Student: What is the target, and where does the binder sit?

Tutor: It is a bacterial N-acylneuraminate cytidylyltransferase, the enzyme that activates sialic acid. A nanobody is modelled against the end of a helix and the loop that follows it. All structures and binding effects here are computed predictions, not laboratory measurements.

Student: The target sequence is: MADEAEGTVLALIPARGGSKGVPGKNVREVAGKPLIAWTIEAARQATCIDRIVVSSDDAVILDVARAWGAETPFVRPAELARDETPGTDVVLHALQQLPGVAWVVLLQPTSPLRTAQDIDAAYALCQEKDAPACVSVTEVATPPWWMFRLSDEGRLRSFLPESERPQRRQEAPPLYALNGAVYVARADWLRRTRSFLTDETLAYVMPAERSIDIDTPLDLTTAACLLRERLPHGGA

The starting nanobody is: QLQLVESGGGLVQAGGSMRLSCAASGTVSARNMGWHRQAPGKQRELVAKINKYMIYYDDSVKGRFTISRDNTKNTVYLQMNSLKVEDTAVYYCAALSSDPSTPPYWGQGTQVTVSS

Structure prediction before any mutation:
Amino acid sequence: MADEAEGTVLALIPARGGSKGVPGKNVREVAGKPLIAWTIEAARQATCIDRIVVSSDDAVILDVARAWGAETPFVRPAELARDETPGTDVVLHALQQLPGVAWVVLLQPTSPLRTAQDIDAAYALCQEKDAPACVSVTEVATPPWWMFRLSDEGRLRSFLPESERPQRRQEAPPLYALNGAVYVARADWLRRTRSFLTDETLAYVMPAERSIDIDTPLDLTTAACLLRERLPHGGA
Amino acid sequence: QLQLVESGGGLVQAGGSMRLSCAASGTVSARNMGWHRQAPGKQRELVAKINKYMIYYDDSVKGRFTISRDNTKNTVYLQMNSLKVEDTAVYYCAALSSDPSTPPYWGQGTQVTVSS
């Protein structure tokens, strides 16, 4: 038997119904498509992706996902759709429901600017470097030593020890933050570690303009503008 | 080791139809099989993809092109209807692997020319 599809590469798109910043966010129209549809289409175009599954507790989201070509083989249990539910618990639940998954690629619908090329590049890094995981990051604009808390009286309070602050902002080392756009992991490794983020995890660096995460109406406006500028087929 | 041989290309009038075939030397049923195209001066782009779970079409061809496969003949097809001048390109059959130590398999390409 010459079945060479052993070890499915799964795109998993988590989309709960409860959204505080933007009501109905995952199905809200952005640049002519529901927000979740941008992520489904990127996953469909990606060369490395075999199967696309949306995990949601919300019937409307599941209907929209199916209309745009994703599978919805289960309804996410309510206990995994709470605000405090760790994202990895959602992924591990999906892996438990879906046999034969060798790699999972977690794709948040709130990163509509992430492209098929970003998905393929992050996956390829894992294969090329023989690493069990890769997550996308973007270079931060403000080093953390220039971030402060405010007291009740409006006074600056240091966030990090002042003794570690570089003398000049330009002398701060380059630092990177998770942008939430792509998380790749080998399924057996993720079941064991229960975390995408370990010393073995590679970083895929993305530019700021593809790193927007939708939380506010301003984020929607910004993302819509950038999505509309993509002609004929969004750049990299 | 997998070999892919495309056929069916040629010259066609705008609005016409054409079917491309890709004969494989081995099993195609479990593979990511795709059609790509490359117009003069442009990069190769994915047109359609088929695997065990899904079929994908680029927006530029959705509703006009149909990918299919015949696993008993180890052949993948691209039915191209309502052809436009911008569909002019060399079309390549591809078998893509998730294993990076296995390079992608490409056919030699077949020219499709759509005249106005």
């Amino acid at each position: 038997m010459a079945d060479e599809a052993e070890g499915t590469v799964l795109a998993l798109i988590p989309a709960r119904g409860g959204s505080k910043g933007v009501p109905g966010k995952n199905v809200r129209e952005v640049a002519g498509k529901p927000l979740i549809a941008w992520t489904i289409e990127a996953a469909r175009q990606a060369t490395c992706i075999d199967r696309i599954v949306v995990s949601s507790d919300d019937a409307v989201i599941l209907d929209v996902a199916r209309a745009w070509g994703a599978e919805t083989p289960f309804v996410r249990p309510a206990e995994l759709a709470r605000d405090e539910t760790p994202g990895t618990d959602v992924v591990l639940h999906a892996l438990q429901q879906l046999p034969g998954v060798a790699w999972v690629v977690l794709l948040q619908p709130t990163s509509p600017l992430r492209t098929a090329q970003d998905i393929d590049a992050a996956y390829a890094l894992c294969q090329e470097k023989d690493a069990p995981a890769c997550v996308s990051v973007t270079e931060v604009a403000t080093p953390p030593w220039w971030m402060f808390r405010l007291s009740d009286e409006g006074r600056l309070r240091s966030f990090l020890p002042e003794s570690e602050r570089p003398q000049r902002r330009q002398e701060a080392p380059p630092l990177y933050a998770l942008n939430g756009a792509v998380y790749v992991a080998r399924a057996d490794w993720l079941r064991r570690t229960r975390s995408f983020l370990t010393d073995e995890t590679l970083a895929y660096v993305m530019p700021a303009e593809r790193s927007i995460d939708i939380d506010t109406p301003l984020d929607l406006t910004t993302a819509a503008c950038l999505l509309r500028e993509r002609l004929p087929h969004g750049g990299a | 080791q997998l070999q892919l041989v495309e056929s069916g290309g040629g010259l066609v009038q705008a609005g016409g139809s054409m079917r491309l075939s890709c004969a494989a030397s081995g099993t195609v049923s479990a593979r990511n099989m795709g059609w790509h195209r490359q117009a003069p001066g442009k990069q190769r782009e994915l047109v359609a993809k088929i695997n065990k779970y899904m079929i994908y079409y680029d927006d530029s061809v959705k509703g006009r092109f149909t990918i299919s496969r015949d696993n008993t003949k180890n052949t993948v097809y691209l039915q191209m209807n309502s052809l436009k001048v911008e569909d002019t390109a060399v079309y390549y059959c591809a078998a893509l692997s998730s294993d990076p130590s296995t390079p992608p398999y490409w056919g030699q390409g077949t020219q499709v020319t759509v005249s106005s």

What holds them together?

Tutor: Numbering each chain sequentially, without an antibody scheme, binder Asn32 in CDR1 hydrogen-bonds to target Asp50. CDR2 lies along target Arg44 to Ile52, and CDR3 reaches target Tyr123 and Gln127.

Student: How do the binder mutations arginine 31 to tyrosine, asparagine 32 to serine, asparagine 51 to tyrosine and tyrosine 56 to glycine affect the favourability of binding?

Tutor: It is predicted to go down. Binder Asn32 and Asn51 originally hydrogen-bond to target Asp50, and Tyr56 rests on target Arg44 and Gln45. The mutant cannot be placed reliably, so the cause is unclear. The start remains the current lead.

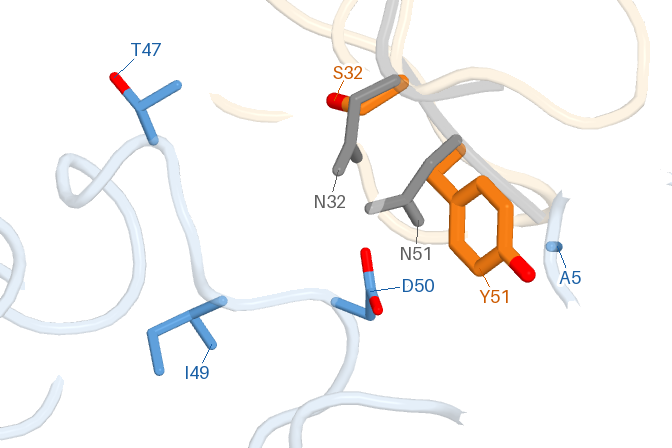
Asparagine 51 to tyrosine and asparagine 32 to serine, overlaid on the earlier pose, with old side chains gray, new ones orange, and target Thr47, Ile49 and Asp50 blue. Dashes in these pictures mark polar contacts in a single prediction; the text goes by what most predictions agree on, which may be fewer bonds.

Student: I'm curious whether valine 28 to isoleucine holds the target more firmly.

Tutor: No, about as firmly, by prediction. Neither side chain makes steady contact from this CDR1 position, and Val28 stays.

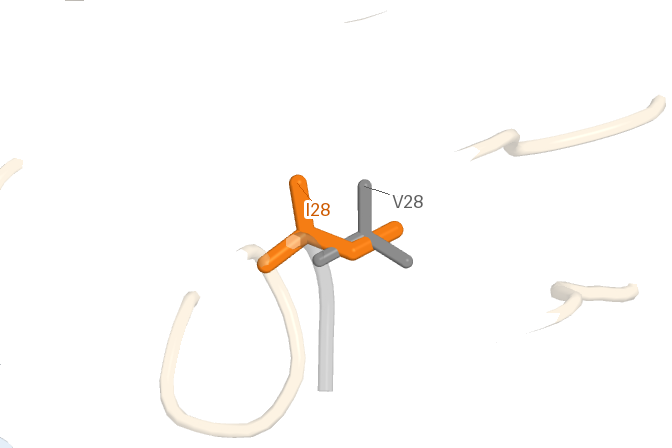
Valine 28 to isoleucine, with no target residue close enough to draw.

Student: Should leucine 96 to arginine be avoided?

Tutor: No, it greatly boosts predicted binding and gives a new current lead. In CDR3, leucine only grazes target Thr47, whereas arginine lies against Cys48 and hydrogen-bonds to Tyr123. Its length and polar tip probably suit this loop. The pose also shifts: binder Arg31 gains a salt bridge to target Asp50, Asn32 bonds to the target's Ile49 backbone, and framework Leu46 meets target Gln45, while Pro100 leaves target Gln127.

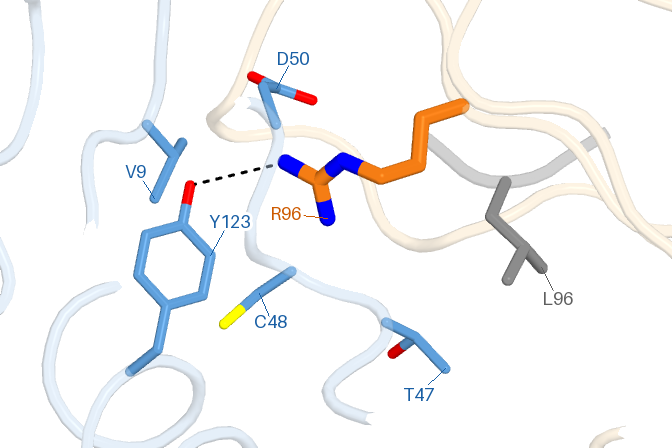
Leucine 96 to arginine, with target Thr47, Cys48 and Tyr123.

Student: Tell me whether asparagine 51 to threonine, lysine 52 to glutamate, isoleucine 55 to threonine and proline 103 to serine leave binding better or worse.

Tutor: Better, in the model, and all four carry forward. Binder Thr51 keeps the hydrogen bond to the target's Asp50 backbone and adds packing there. Glu52 loses lysine's contact with target Glu4, Thr55 retains a bond from its backbone to target Arg44, and position 103 stays unengaged. Binder Lys49 also gains a bond to the target's Ile49 backbone, and Met54 meets target Asp50. A snugger CDR2 may explain the gain, but no single mutation can be credited.

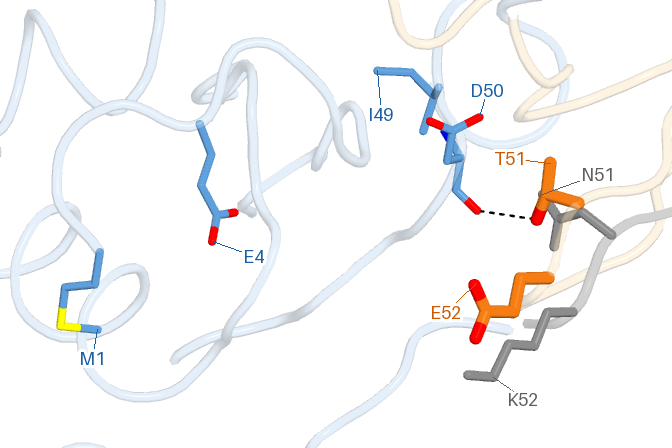
Asparagine 51 to threonine and lysine 52 to glutamate, with target Glu4, Ile49 and Asp50.

Student: Verdict on threonine 51 to tyrosine with methionine 54 to tyrosine?

Tutor: Strongly detrimental, by prediction, with no dependable pose. In the current lead, both residues press against target Asp50, and Met54 also touches target Arg44, Ile49 and Ile52. Two bulky rings may not fit there.

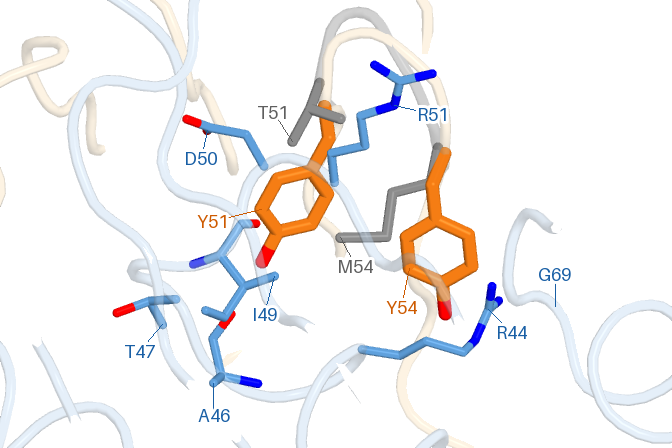
Methionine 54 to tyrosine and threonine 51 to tyrosine, overlaid on the earlier pose beside target Arg44, Ile49 and Asp50.

Student: How does favourability change with asparagine 32 to tyrosine, arginine 96 to tyrosine, serine 101 to asparagine and threonine 102 to serine?

Tutor: It is computed to fall. Binder Tyr32 keeps a bond to the target's Thr47 backbone but loses the one to Asp50. Arg96 bonds to that same backbone and touches target Cys48, whereas Tyr96 merely brushes Thr47. Binder position 101 makes only glancing contact, and 102 nothing steady, so the lost hydrogen bonds are the likelier cause.

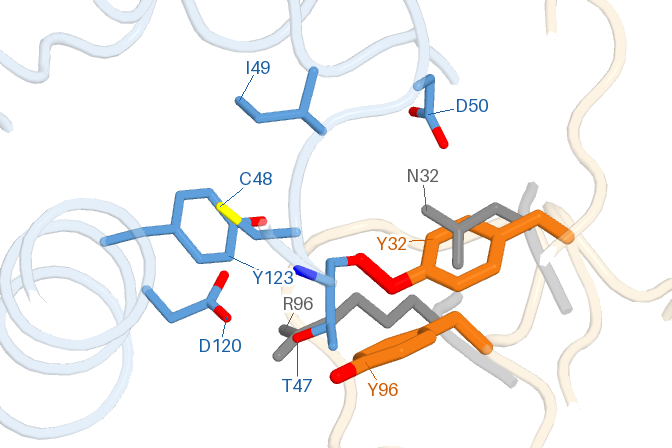
Asparagine 32 to tyrosine and arginine 96 to tyrosine, with target Thr47, Cys48 and Asp50.

Student: Is the target held more firmly with threonine 51 to isoleucine, tyrosine 53 to leucine, tyrosine 56 to histidine and serine 98 to histidine?

Tutor: No, far less firmly in the prediction, and the placement is uncertain. In the current lead, Thr51 and Ser98 hydrogen-bond to target Asp50 and Glu6, while the tyrosines cover target Thr8, Arg51, Arg44 and Gln45. With all four changed, the blame cannot be divided.

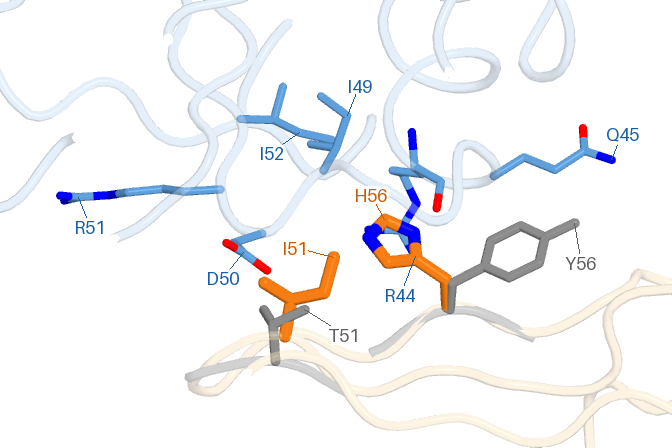
Tyrosine 56 to histidine and threonine 51 to isoleucine, overlaid on the earlier pose beside target Arg44, Gln45 and Asp50.

Student: Should glutamate 52 to lysine with serine 97 to isoleucine be avoided?

Tutor: No, predicted binding improves, and this mutant becomes the current lead. Neither position touches the target steadily before or after, so the contacts don't explain it.

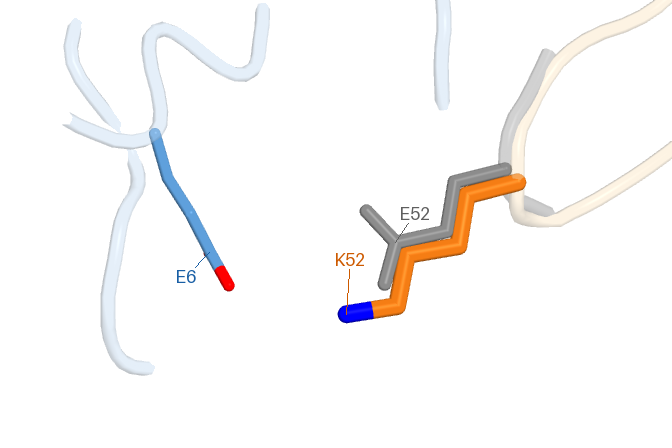
Glutamate 52 to lysine, with target Glu6.

Student: Does arginine 96 to alanine bind better or worse than the current lead?

Tutor: Worse, as modelled. Binder Arg96 hydrogen-bonds to both backbone and side chain of target Thr47 and lies against Cys48. Alanine reaches neither, and binder Leu46 also loses touch with Thr47. This single mutation supports a direct role for the arginine.

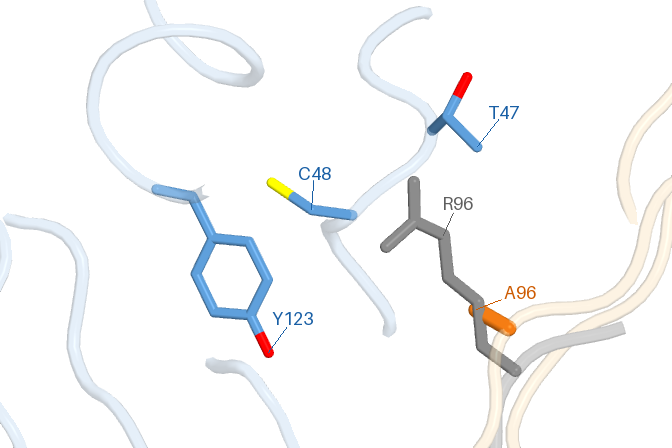
Arginine 96 to alanine, with target Thr47, Cys48 and Tyr123.

Student: Verdict on tyrosine 56 to leucine?

Tutor: Highly detrimental to predicted binding. Leucine still meets target Arg44 but loses Gln45, and binder Leu46 leaves target Thr47. New bonds from binder Ser98 to the target backbone at Ala5 and Glu6 don't compensate. Tyrosine's broad ring probably covers this helix better.

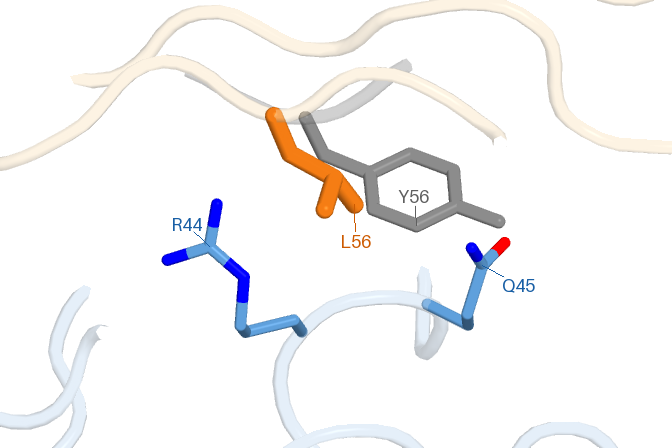
Tyrosine 56 to leucine, with target Arg44 and Gln45.

Student: How does serine 103 to proline affect the favourability of binding?

Tutor: It is predicted to be essentially unaffected. Neither residue has a steady target contact, which suggests this position added little to the earlier four-mutation gain. Ser103 stays.

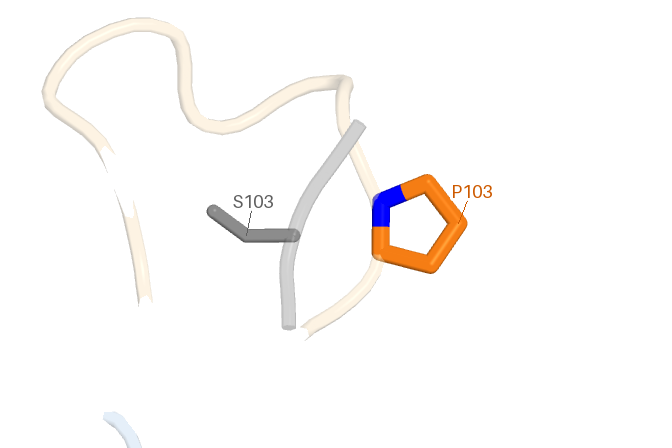
Serine 103 to proline, with no target residue near enough to show.

Student: I wonder whether valine 28 to isoleucine, asparagine 32 to arginine, arginine 96 to tyrosine and isoleucine 97 to serine give a firmer hold.

Tutor: No, a weaker one is expected. In a shifted pose, binder Arg32 forms salt bridges with target Glu6 and Asp50, but binder Arg31 loses its own to Asp50. Tyr96 touches target Thr47 without arginine's hydrogen bonds, while binder positions 28 and 97 make little or no contact. The new interactions apparently fail to repay the losses.

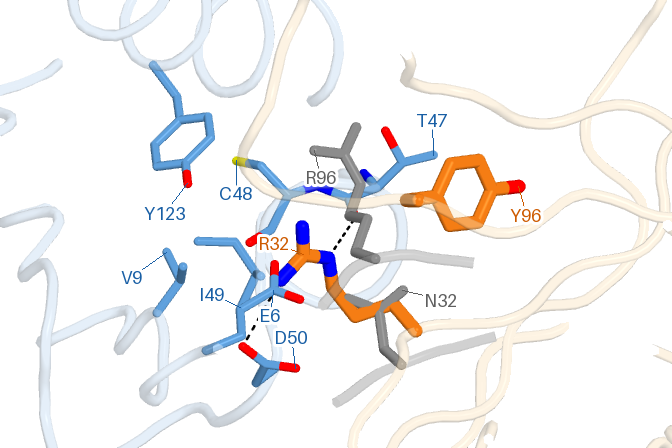
Asparagine 32 to arginine and arginine 96 to tyrosine, with target Glu6, Thr47 and Asp50.

Student: Should I avoid combining serine 29 to asparagine, lysine 49 to tyrosine, methionine 54 to asparagine and tyrosine 56 to aspartate?

Tutor: Yes, predicted binding drops sharply, and no trustworthy pose emerges. Binder Ser29 is peripheral, but Lys49 bonds to the target backbone at Arg44, Ala46 and Ile49, which tyrosine is unlikely to reproduce. Losing the packing of binder Met54 and Tyr56 could matter as much.

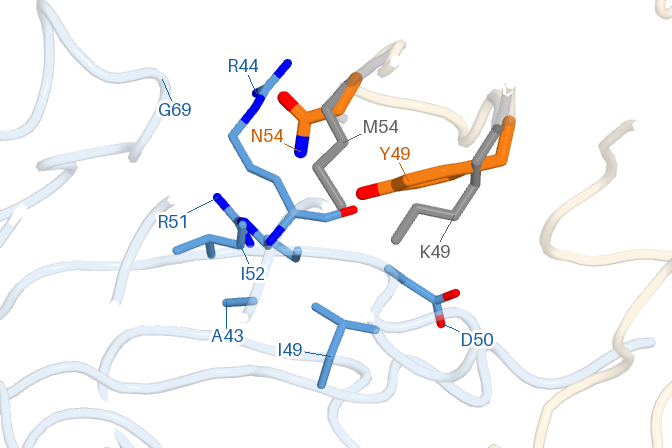
Lysine 49 to tyrosine and methionine 54 to asparagine, overlaid on the earlier pose beside target Arg44, Ile49 and Ile52.

Student: Is binding better or worse with arginine 31 to isoleucine and tyrosine 56 to arginine?

Tutor: Far worse, by prediction. Binder Ile31 touches target Glu6 and Gly7, giving up the salt bridge to Asp50, although binder Arg96 takes one up as the pose shifts. Arg56 still reaches target Arg44 and Gln45, but puts positive charge beside an arginine. Either mutation could be responsible.

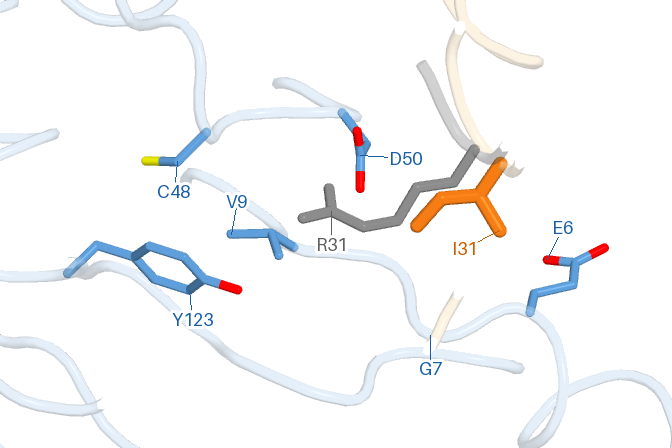
Arginine 31 to isoleucine, with target Glu6, Gly7 and Asp50.

Student: Verdict on tyrosine 53 to glutamate with serine 98 to tyrosine?

Tutor: Very detrimental in the model, with no clear docking position. Binder Tyr53 normally leans on target Arg51, and Ser98 skims target Gly7. Glutamate might seem a natural partner for arginine, but losing the ring or adding bulk at 98 may outweigh any attraction.

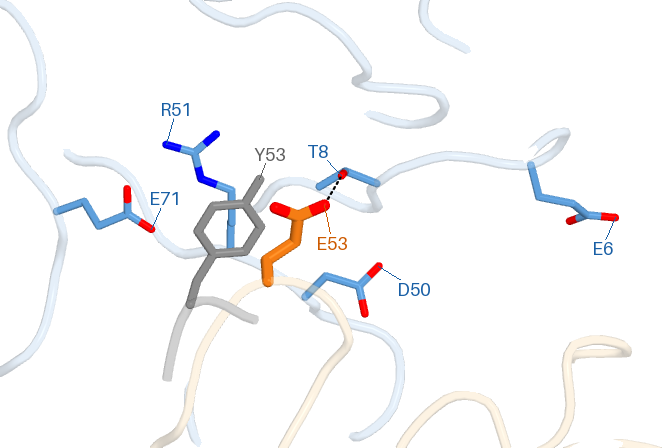
Tyrosine 53 to glutamate, with target Thr8, Arg51 and Glu71.

Student: What does tyrosine 53 to phenylalanine do to favourability?

Tutor: It is computed to stay about level. Either ring rests on target Arg51, so the hydroxyl looks dispensable. The current lead keeps Tyr53.

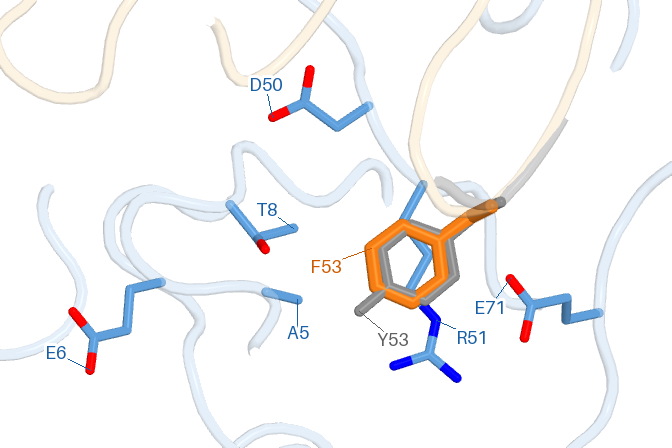
Tyrosine 53 to phenylalanine, with target Thr8, Asp50 and Arg51.

Student: Does tyrosine 53 to serine leave the target more firmly bound?

Tutor: No, less firmly, the prediction says. Serine gains a hydrogen bond to the target's Asp50 backbone but gives up the packing against Arg51. Together with phenylalanine's result, this points to the ring as the useful part.

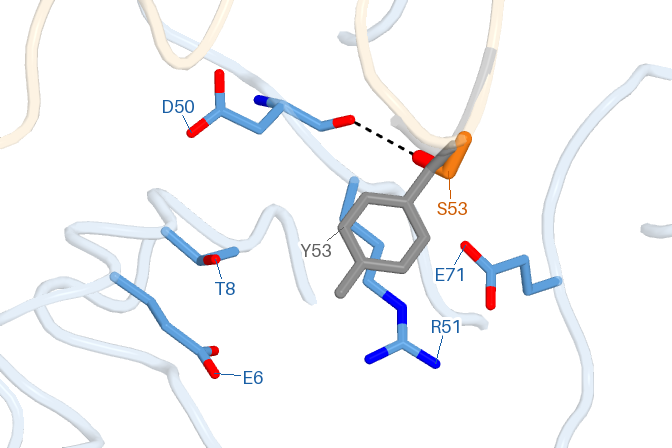
Tyrosine 53 to serine, with target Asp50 and Arg51.

Student: Which design ranks best overall?

Tutor: The current lead, which has a confidently modelled interface and is predicted to bind far better than the start. It carries asparagine 51 to threonine, isoleucine 55 to threonine, leucine 96 to arginine, serine 97 to isoleucine and proline 103 to serine.

Its sequence is: QLQLVESGGGLVQAGGSMRLSCAASGTVSARNMGWHRQAPGKQRELVAKITKYMTYYDDSVKGRFTISRDNTKNTVYLQMNSLKVEDTAVYYCAARISDPSTSPYWGQGTQVTVSS

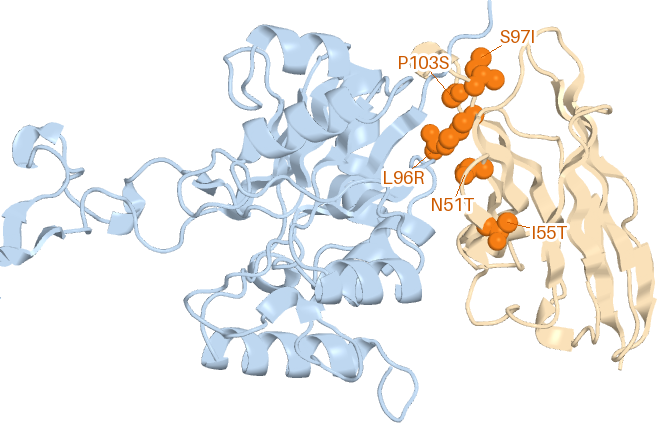
The whole final complex, with the target pale blue, the binder pale orange and side chains that differ from the start as orange spheres.

Student: So what does this target want from a binder?

Tutor: The predictions favour hydrogen-bond donors along the target stretch from Arg44 to Asp50, much of it engaged through its backbone. Binder Arg96 at target Thr47 is the best-supported case. Binder Arg31, Asn32 and Lys49 join that network, with compact Thr51 and flexible Met54 alongside, though these five are only ever mutated in combinations.

They also favour aromatic rings on either side: tyrosine at binder position 56 against target Arg44 and Gln45, and tyrosine or phenylalanine at 53 against target Arg51. They argue against removing those rings or replacing Arg96 and, less certainly, against crowding binder positions 49, 51 and 54 with tyrosine.